# Reading a nanobody interface on a DUF3572 domain, one replacement at a time

R52 was the residue to watch on this target. It is a positively charged arginine on a helix, and its neighbours M31, A48 and L51 are mostly greasy, so a binder working here had to satisfy a charge and cover an oily surface in the same small space. The target was a DUF3572 domain-containing protein from Rhodospirillales, and the binder was a nanobody, a single antibody domain that makes contact mainly through three loops.

Every structure described here, and every rise, fall or tie in the rankings, was calculated by computer; nothing was measured in a laboratory.

Target sequence: MGVTAKQGSAPQGGAATQAEIVALRALAWLMSDEDRALRFLTASGCDATSLRRRANDPLLLGSVLDVIMEDEASLIEFSAWADLEPAAAARARRLLPGAWSESQLP

Starting nanobody: QVQLVETGGGLVQAGGSLRLSCATSGFDLEINISGWYRQAPGKERELVASIFAEALIEYADSVKGRFTISRDNAKNTISLEMNSLKPDDTAVYYCNIEDLLRGGEQNWGQGTQVTVSS

Computed backbone of the complex, before any changes:
């Protein structure tokens, strides 16, 4: 038997959360270099048009952080570029959808 | 308080060039989507060019090779260099910022008229 209660969801019609801001900076960092951008678009299956439509989608933003955290050198470079401690990306990731990922529990 | 102010429109002969400029304030151009749209009388507003970061620049097919979008983050400006202008390019041109920090909110300037005579 599952429990379906949810806590603390706020409407997102206004300002971005701090986690979304970190992820948007990560997306901008990925798109600032042709090789990084190409690798992300290829891996995600997005083209430029769909990326623009999804740039404020929390699921996409979470996957951007996953890509960056997949490689420690990328994480360090992004963190330096954004003037963030490296742990900030992991904290932001946990607050975006998909962080608990494919739990077997319904 | 956010502002977008277009300048640089005018009357030009076919084959000529114009450079549009959009002065912005209150936006972080590095993480937002910036663009130029145009609307001719009796037609729908259409995308001309957009830029997100350095790697994602898109152009409408009708302007590829003739128009160049750029931005200068330090000066908070978005530019559209228009070459080889045709009468079909006649329209009001609008600067646009999609504010990703505010859920994709669309922000528009008041527009600048571009008229291309044959």
């Amino acid at each position: 038997m599952g429990v379906t209660a949810k806590q603390g969801s706020a409407p997102q019609g206004g300002a971005a959360t701090q986690a979304e801001i970190v992820a948007l900076r990560a997306l901008a960092w990925l798109m600032s270099d042709e090789d990084r951008a190409l690798r992300f678009l290829t891996a995600s299956g997005c083209d430029a048009t769909s990326l623009r439509r999804r740039a404020n989608d929390p699921l996409l933003l979470g996957s951007v952080l996953d890509v960056i955290m997949e490689d420690e050198a990328s994480l360090i470079e992004f963190s330096a570029w954004a003037d963030l401690e490296p742990a900030a990306a992991a904290r932001a990731r946990r607050l975006l959808p998909g962080a608990w990922s494919e739990s077997q529990l319904p | 308080q956010v502002q977008l102010v277009e300048t640089g429109g005018g009357l030009v002969q076919a084959g000529g060039s114009l450079r549009l400029s959009c002065a912005t304030s209150g936006f972080d151009l590095e993480i937002n989507i910036s663009g130029w749209y145009r609307q001719a009388p009796g037609k729908e507003r259409e995308l001309v060019a957009s830029i997100f970061a350095e790697a994602l620049i898109e152009y409408a097919d009708s302007v590829k090779g003739r128009f160049t979008i750029s931005r200068d983050n330090a000066k908070n400006t978005i530019s559209l260099e228009m070459n080889s202008l045709k009468p079909d390019d006649t329209a009001v041109y609008y600067c646009n910022i999609e504010d990703l920090l505010r859920g994709g909110e669309q922000n528009w300037g008041q527009g600048t008229q571009v008229t291309v005579s044959s």

Residues were numbered straight along each chain, not by an antibody numbering scheme.

In the starting model, the second loop did much of the work. F52, A53, A55 and L56 covered M31 and its neighbours, E54 and A55 paired with M31 backbone to backbone, and S50 and E58 both reached R52. The first loop placed I31 on R25 and I33 on R52. The third loop laid L100 on L24 and A55, while L101 and G103 used their backbones to hold A16 and N56. Each design below carried one replacement and was compared with the incumbent, the best design up to that point.

## F to Y at position 52

The first design replaced F with Y at position 52, in the second loop. Predicted affinity decreased, and the starting nanobody remained the incumbent. F52 had rested on the target's L27 and M31. Y52 still did, and its side chain added a hydrogen bond to the backbone of A28, but the whole modelled pose shifted. A likely reason is that the added hydroxyl put a polar group into a greasy contact, and one new hydrogen bond did not repay the cost.

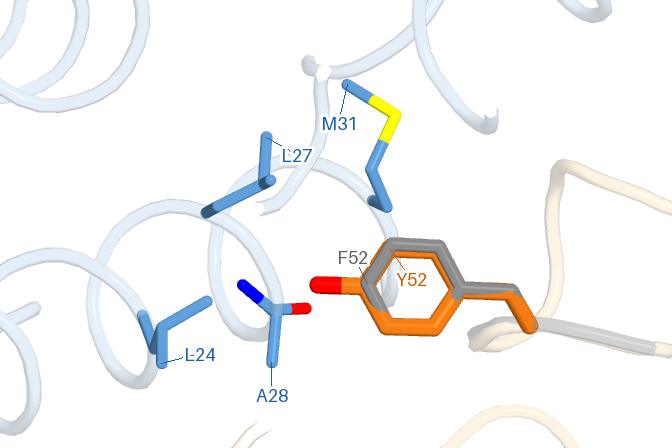
F to Y at position 52, with the old side chain in gray, the new one in orange and target residues L24, L27, A28 and M31 in blue. The close-ups each come from a single predicted structure, whose polar contacts are dashed; the description keeps to bonds found in a majority of the models.

## E to D at position 58

The next design replaced E with D at position 58, at the far end of the second loop. It was predicted to be tolerated, ranking about level, and the incumbent stayed. E58 had formed a salt bridge with the target's R52 and also lay against it. D58 kept the salt bridge but not the packing, while elsewhere E30 gained a salt bridge with R25 and A53 touched A28. Both side chains are acidic, which probably mattered more here than the difference in length.

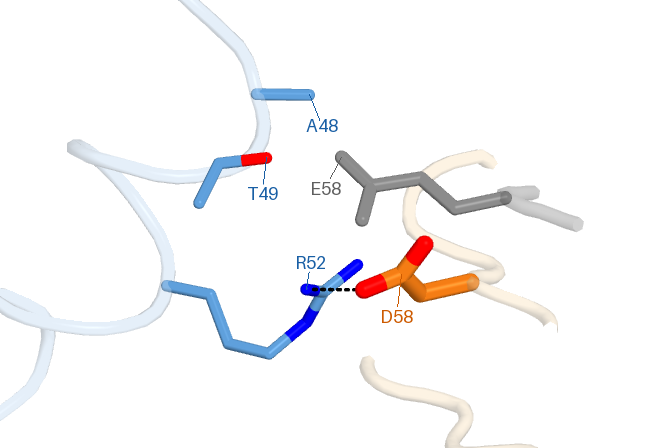
E to D at position 58, shown with target residues A48, T49 and R52.

## L to F at position 101

This design replaced L with F at position 101, in the third loop. It underperformed badly in silico, and the incumbent was unchanged. L101 had held the target's A16 through a backbone-to-backbone hydrogen bond. With F101 the model gave no placement that could be trusted, so there were no new contacts to read. The larger aromatic ring may simply have been too bulky for this spot.

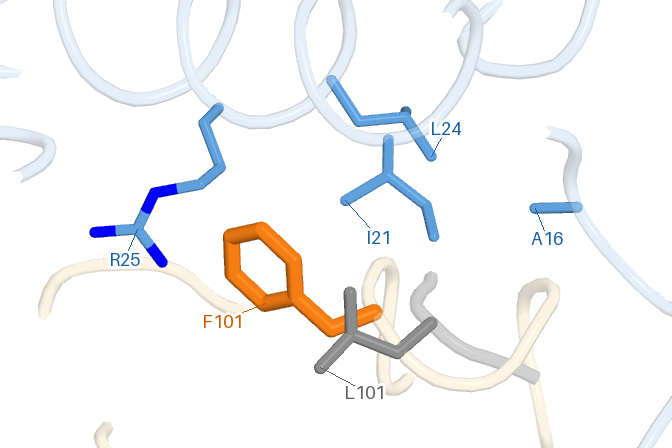
L to F at position 101, shown with target residues A16, I21, L24 and R25.

## A to Y at position 53

Here Y replaced A at position 53, in the middle of the second loop. The replacement was predicted to be damaging, and the incumbent held. A53 had made a small contact with the target's M31. Y53 covered both M31 and A28, yet E54 lost its backbone pairing with M31 and E58 lost its salt bridge with R52. The extra bulk probably disturbed neighbours that were already well placed.

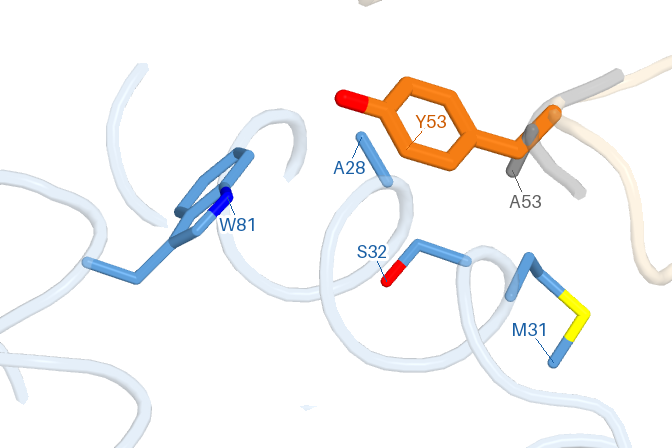
A to Y at position 53, shown with target residues A28, M31, S32 and W81.

## A to W at position 53

The same position then received W in place of A. Predicted affinity again decreased, and the incumbent stayed. The small contact between A53 and M31 was the only one available for comparison, because the model did not settle on a reliable position for the W53 design. Size is again the plainest suspect, though no contacts were there to confirm it.

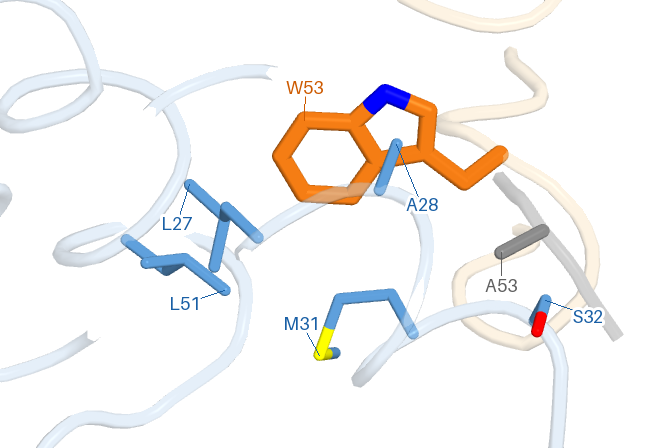
A to W at position 53, shown with target residues L27, A28, M31, S32 and L51.

## E to D at position 30

This design replaced E with D at position 30, in the first loop. In silico it ranked about even with the incumbent, which was kept. E30 had only grazed the target's A28 and W81, and D30 only grazed A28. Farther off, E58 exchanged its salt bridge with R52 for packing against T49. A side chain with so little contact probably had little to lose, and the negative charge was preserved.

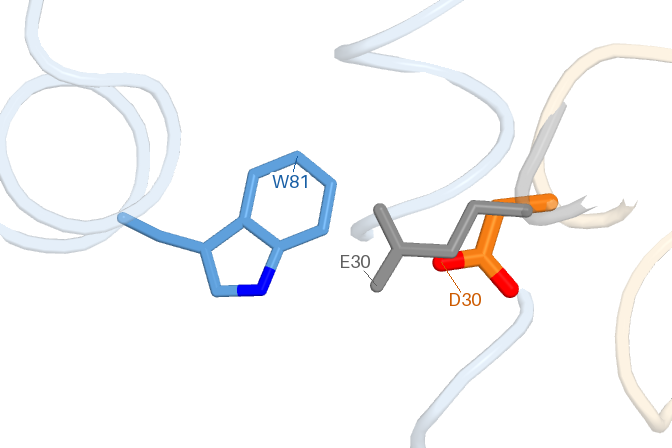
E to D at position 30, shown with target residue W81.

## L to I at position 56

At position 56, in the second loop, I replaced L. The change was predicted to be neutral, and the incumbent stayed. L56 had sat against the target's M31, A48 and L51, with its backbone hydrogen-bonded to R52. I56 kept all the greasy contacts but lost that backbone bond. The two side chains are similar in size and equally nonpolar, which fits the level result.

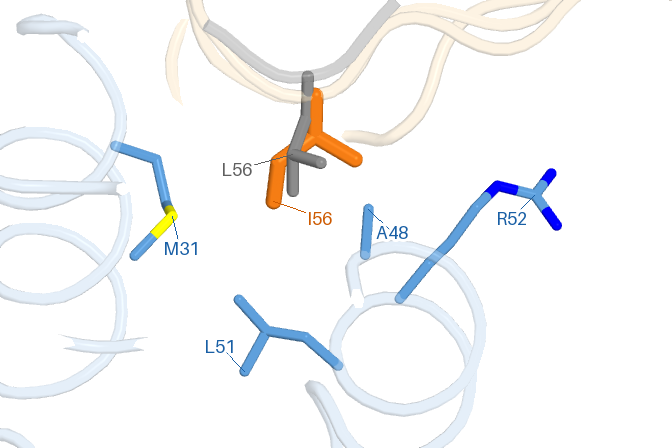
L to I at position 56, shown with target residues M31, A48, L51 and R52.

## L to R at position 56

Position 56 came up again, this time with R in place of L. Predicted affinity decreased sharply, and the incumbent was kept. The modelled complex with R56 was too uncertain to give usable contacts. Even so, the setting offers a reason: a positive charge had been placed among M31, A48 and L51, close to the target's own positive R52.

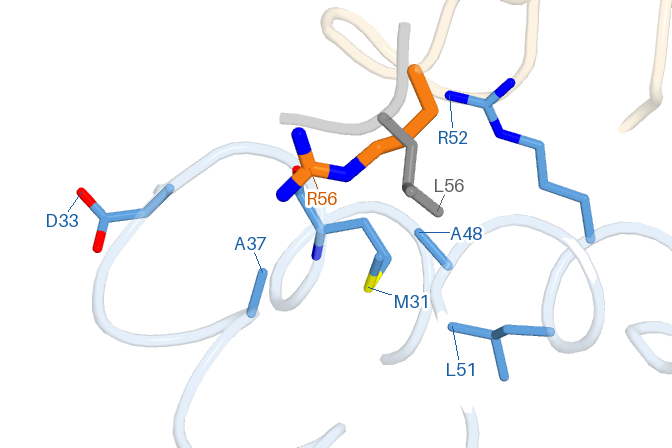
L to R at position 56, shown with target residues M31, D33, A37, A48, L51 and R52.

## S to I at position 50

This design replaced S with I at position 50, at the start of the second loop. It fell far behind the incumbent in silico and was not carried forward. S50 had made a hydrogen bond to the target's R52. The side chain of I50 cannot make one, which may explain part of the drop, but the model gave no dependable pose from which to check.

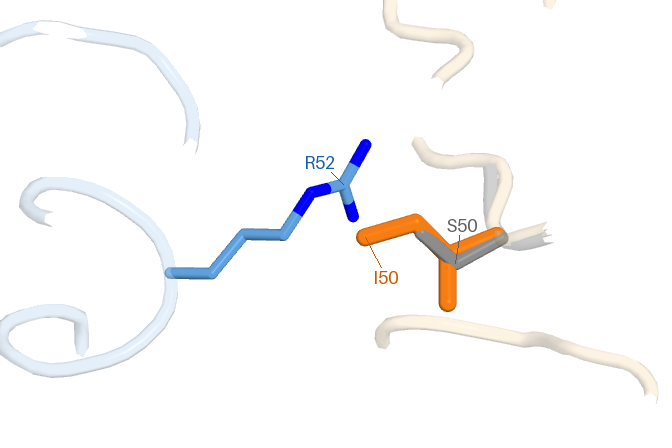
S to I at position 50, with the variant laid onto the earlier design's pose and target residue R52 shown.

## G to R at position 103

In the third loop, R replaced G at position 103. Predicted affinity increased, and this design became the new incumbent. G103 had offered only a backbone hydrogen bond to the target's N56. The side chain of R103 instead formed a salt bridge with E20 and a hydrogen bond to the backbone of A15. E30 now packed on W81 and L101 on I21, although E58 lost its salt bridge with R52. The likeliest gain was the pairing of opposite charges between R103 and E20.

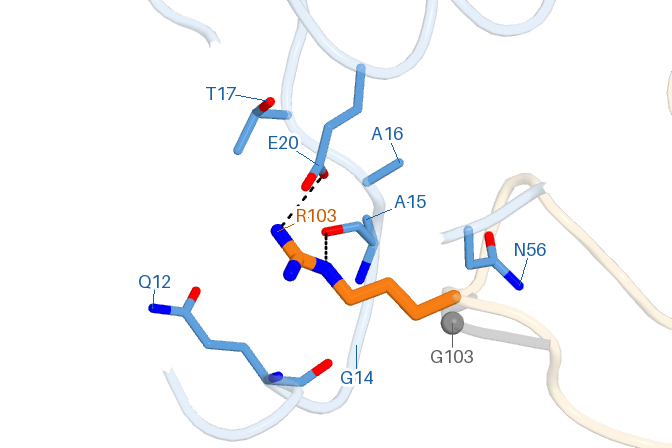
G to R at position 103, shown with target residues Q12, G14, A15, A16, T17, E20 and N56.

## L to M at position 100

With R103 in place, the next design replaced L with M at position 100, also in the third loop. It was predicted to be tolerated, with no real change in rank, so the incumbent stayed. L100 had covered the target's L24 and A55. M100 covered both and touched N56 as well. One flexible, nonpolar side chain had stood in for another, and the extra contact brought no visible benefit.

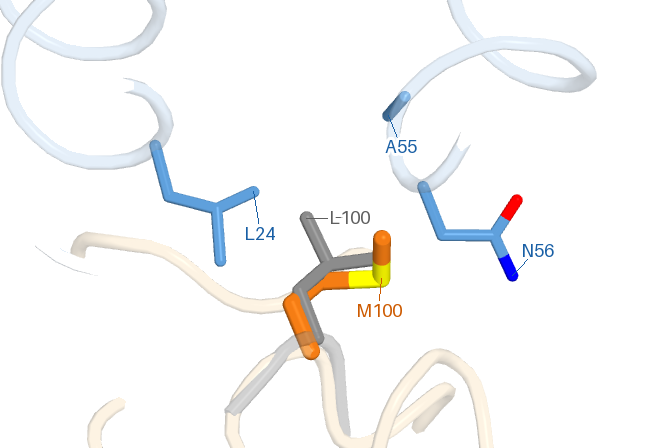
L to M at position 100, shown with target residues L24, A55 and N56.

## A to W at position 55

This design replaced A with W at position 55, in the second loop. The replacement was predicted to be damaging, and the incumbent held. A55 had packed on the target's M31 and paired with it backbone to backbone. W55 reached further, over M31, E34, A37 and L38, and its side chain bonded to the backbone of M31. However, the backbone pairing was lost at both A55 and E54, along with the contacts from E54 to S32 and from L101 to I21. The wider coverage apparently did not make up for the broken pairing.

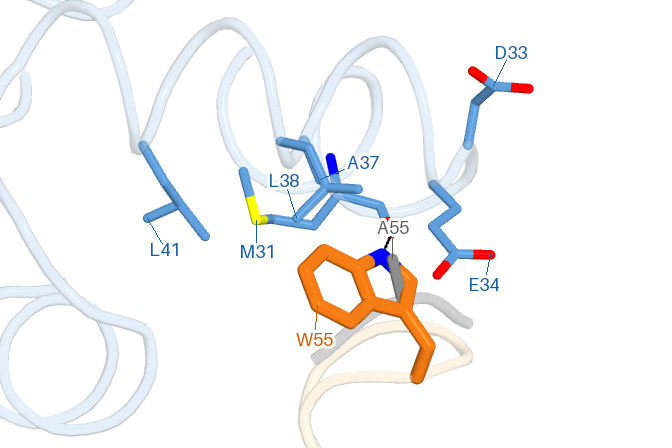
A to W at position 55, shown with target residues M31, D33, E34, A37, L38 and L41.

## I to A at position 31

In the first loop, A replaced I at position 31. Predicted affinity decreased, and the incumbent was retained. I31 had lain against the target's R25, whereas A31 kept no steady contact with the target at all. The small side chain was probably too short to cover that surface.

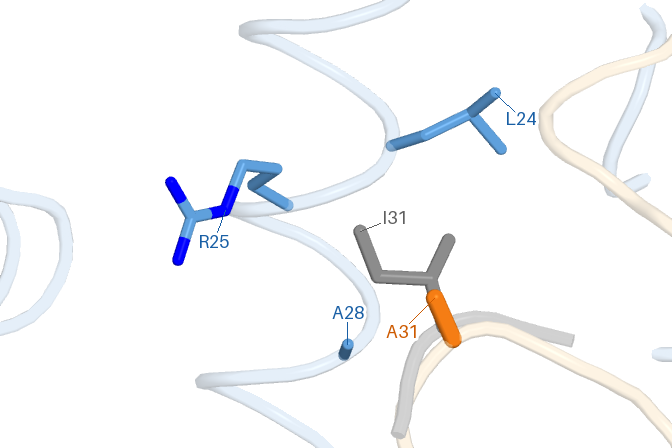
I to A at position 31, shown with target residues L24, R25 and A28.

## A to K at position 53

Position 53 returned with K in place of A. This design underperformed by a wide margin in silico, and the incumbent stayed. No trustworthy pose emerged for K53, so its contacts could not be compared with the small one A53 made on M31. A long, charged side chain is a poor match for the greasy surface around M31, which may be the cause.

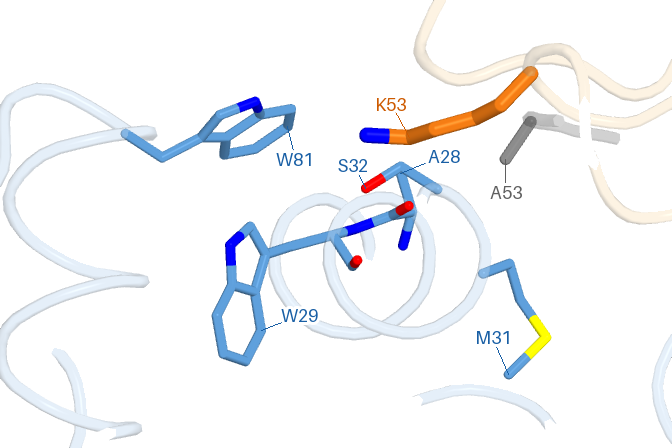
A to K at position 53, with the variant laid onto the earlier design's pose and target residues A28, W29, M31, S32 and W81 shown.

## E to D at position 58, with R103 present

The exchange of E for D at position 58 was repeated, now on the incumbent carrying R103. It was again predicted to be close to neutral, and the incumbent stayed. In this background E58 had hydrogen-bonded to T49, through both its side chain and its backbone. D58 formed a salt bridge with R52 instead, while L101 lost its contact with I21. An acid at this position seemed able to use either partner at similar value.

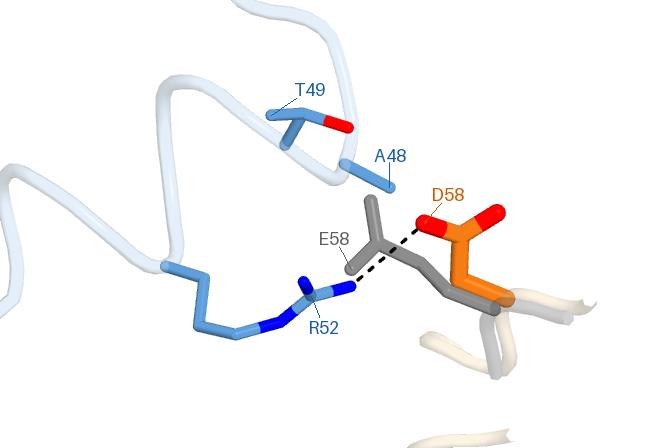
E to D at position 58 in the R103 background, shown with target residues A48, T49 and R52.

## L to G at position 101

Position 101 then received G in place of L. This design outperformed the incumbent in silico and replaced it, so G101 was carried forward with R103. L101 had paired with the target's A16 through its backbone and packed on I21. G101 kept the pairing and gave up the packing. D28 gained a salt bridge with R25, while E58 lost its hydrogen bond to T49. The contacts only partly explain the gain, but they suggest that this position served mainly through its backbone.

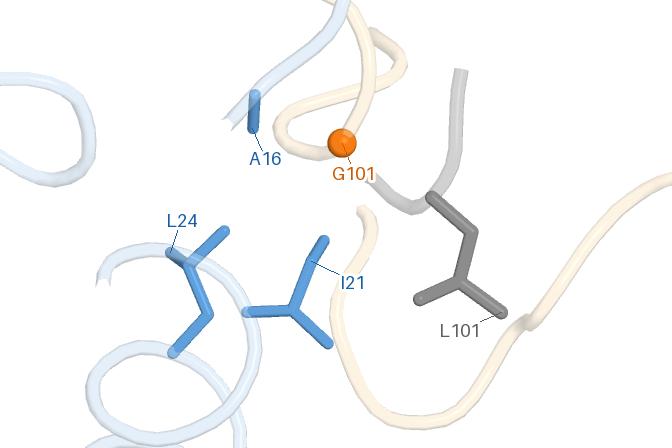
L to G at position 101, shown with target residues A16, I21 and L24.

## S to W at position 50

This design replaced S with W at position 50. Predicted affinity increased strongly, and W50 joined R103 and G101 in the new incumbent. S50 had made a single hydrogen bond to R52. W50 gave that up and lay against both R52 and A48. A53 now also touched A28, A55 moved its packing from M31 to E34, and E58 regained T49, while R103 lost a backbone bond to N56. A broad aromatic surface pairs well with an arginine, which probably accounts for much of the gain.

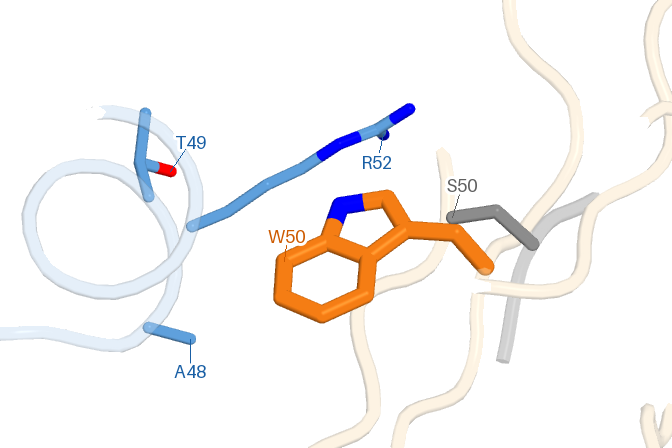
S to W at position 50, shown with target residues A48, T49 and R52.

## G to N at position 104

In the third loop, N replaced G at position 104. The replacement was predicted to be damaging, and the incumbent was kept. G104 had held the target's N56 with a backbone hydrogen bond. N104 still bonded to N56, but neighbouring L100 lost both its backbone bond to N56 and its packing there. The added side chain probably disturbed a close fit.

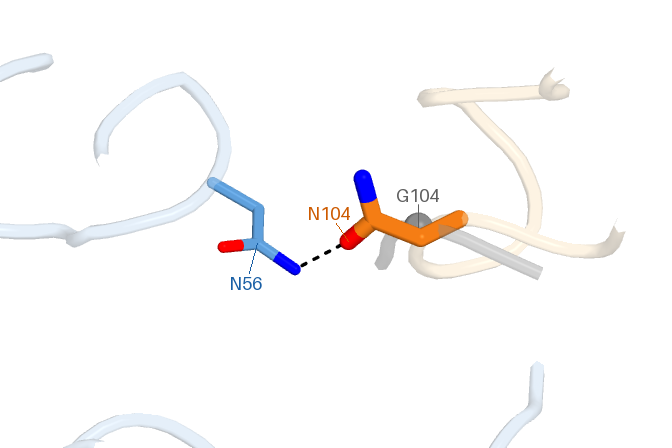
G to N at position 104, shown with target residue N56.

## The design that stood at the end

The best design overall was the nanobody carrying W50, G101 and R103, and it ranked far ahead of the starting one in silico.

Final nanobody: QVQLVETGGGLVQAGGSLRLSCATSGFDLEINISGWYRQAPGKERELVAWIFAEALIEYADSVKGRFTISRDNAKNTISLEMNSLKPDDTAVYYCNIEDLGRRGEQNWGQGTQVTVSS

In its model, W50 lay on A48 and R52, G101 paired with A16, and R103 held E20 in a salt bridge. D28 and E30 both formed salt bridges with R25, and E98 formed one with R52.

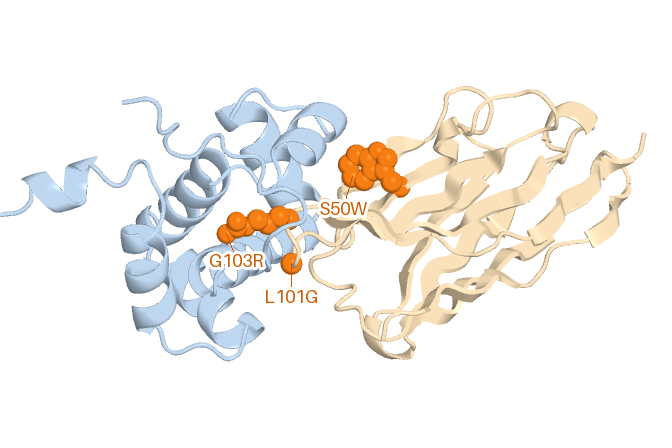
The whole final complex, with the target in pale blue, the binder in pale orange, and the side chains that differ from the start as orange spheres.

## What this target wants from a binder

The predictions favored a second loop that lies close along the helix around M31. Positions 53 and 55 did best with alanine: every larger side chain placed there ranked lower, and the modelled losses often included backbone pairing with M31. Position 52 favored phenylalanine over tyrosine. Position 56 accepted leucine or isoleucine but not arginine, so a nonpolar side chain is the safer choice there.

Around R52, position 50 favored tryptophan. Isoleucine did very poorly there, though in an earlier background, so being nonpolar was evidently not enough. Position 58 accepted either acid, and nothing else was tried.

In the first loop, position 31 favored isoleucine over alanine, to cover R25, and position 30 accepted either acid.

In the third loop, position 103 favored arginine, which could reach E20. Position 100 accepted leucine or methionine against L24 and A55. Position 101 favored glycine and position 104 did better as glycine than as asparagine, which suggests leaving room for the backbone to hold A16 and N56. The evidence at 101 came from two backgrounds, so that lesson is a little less certain.

Taken together, the predictions favored broad aromatic cover on R52, an opposite charge for E20, and small residues wherever the backbone does the holding. They warned against bulk at positions 53 and 55, and against positive charge in the greasy patch around M31.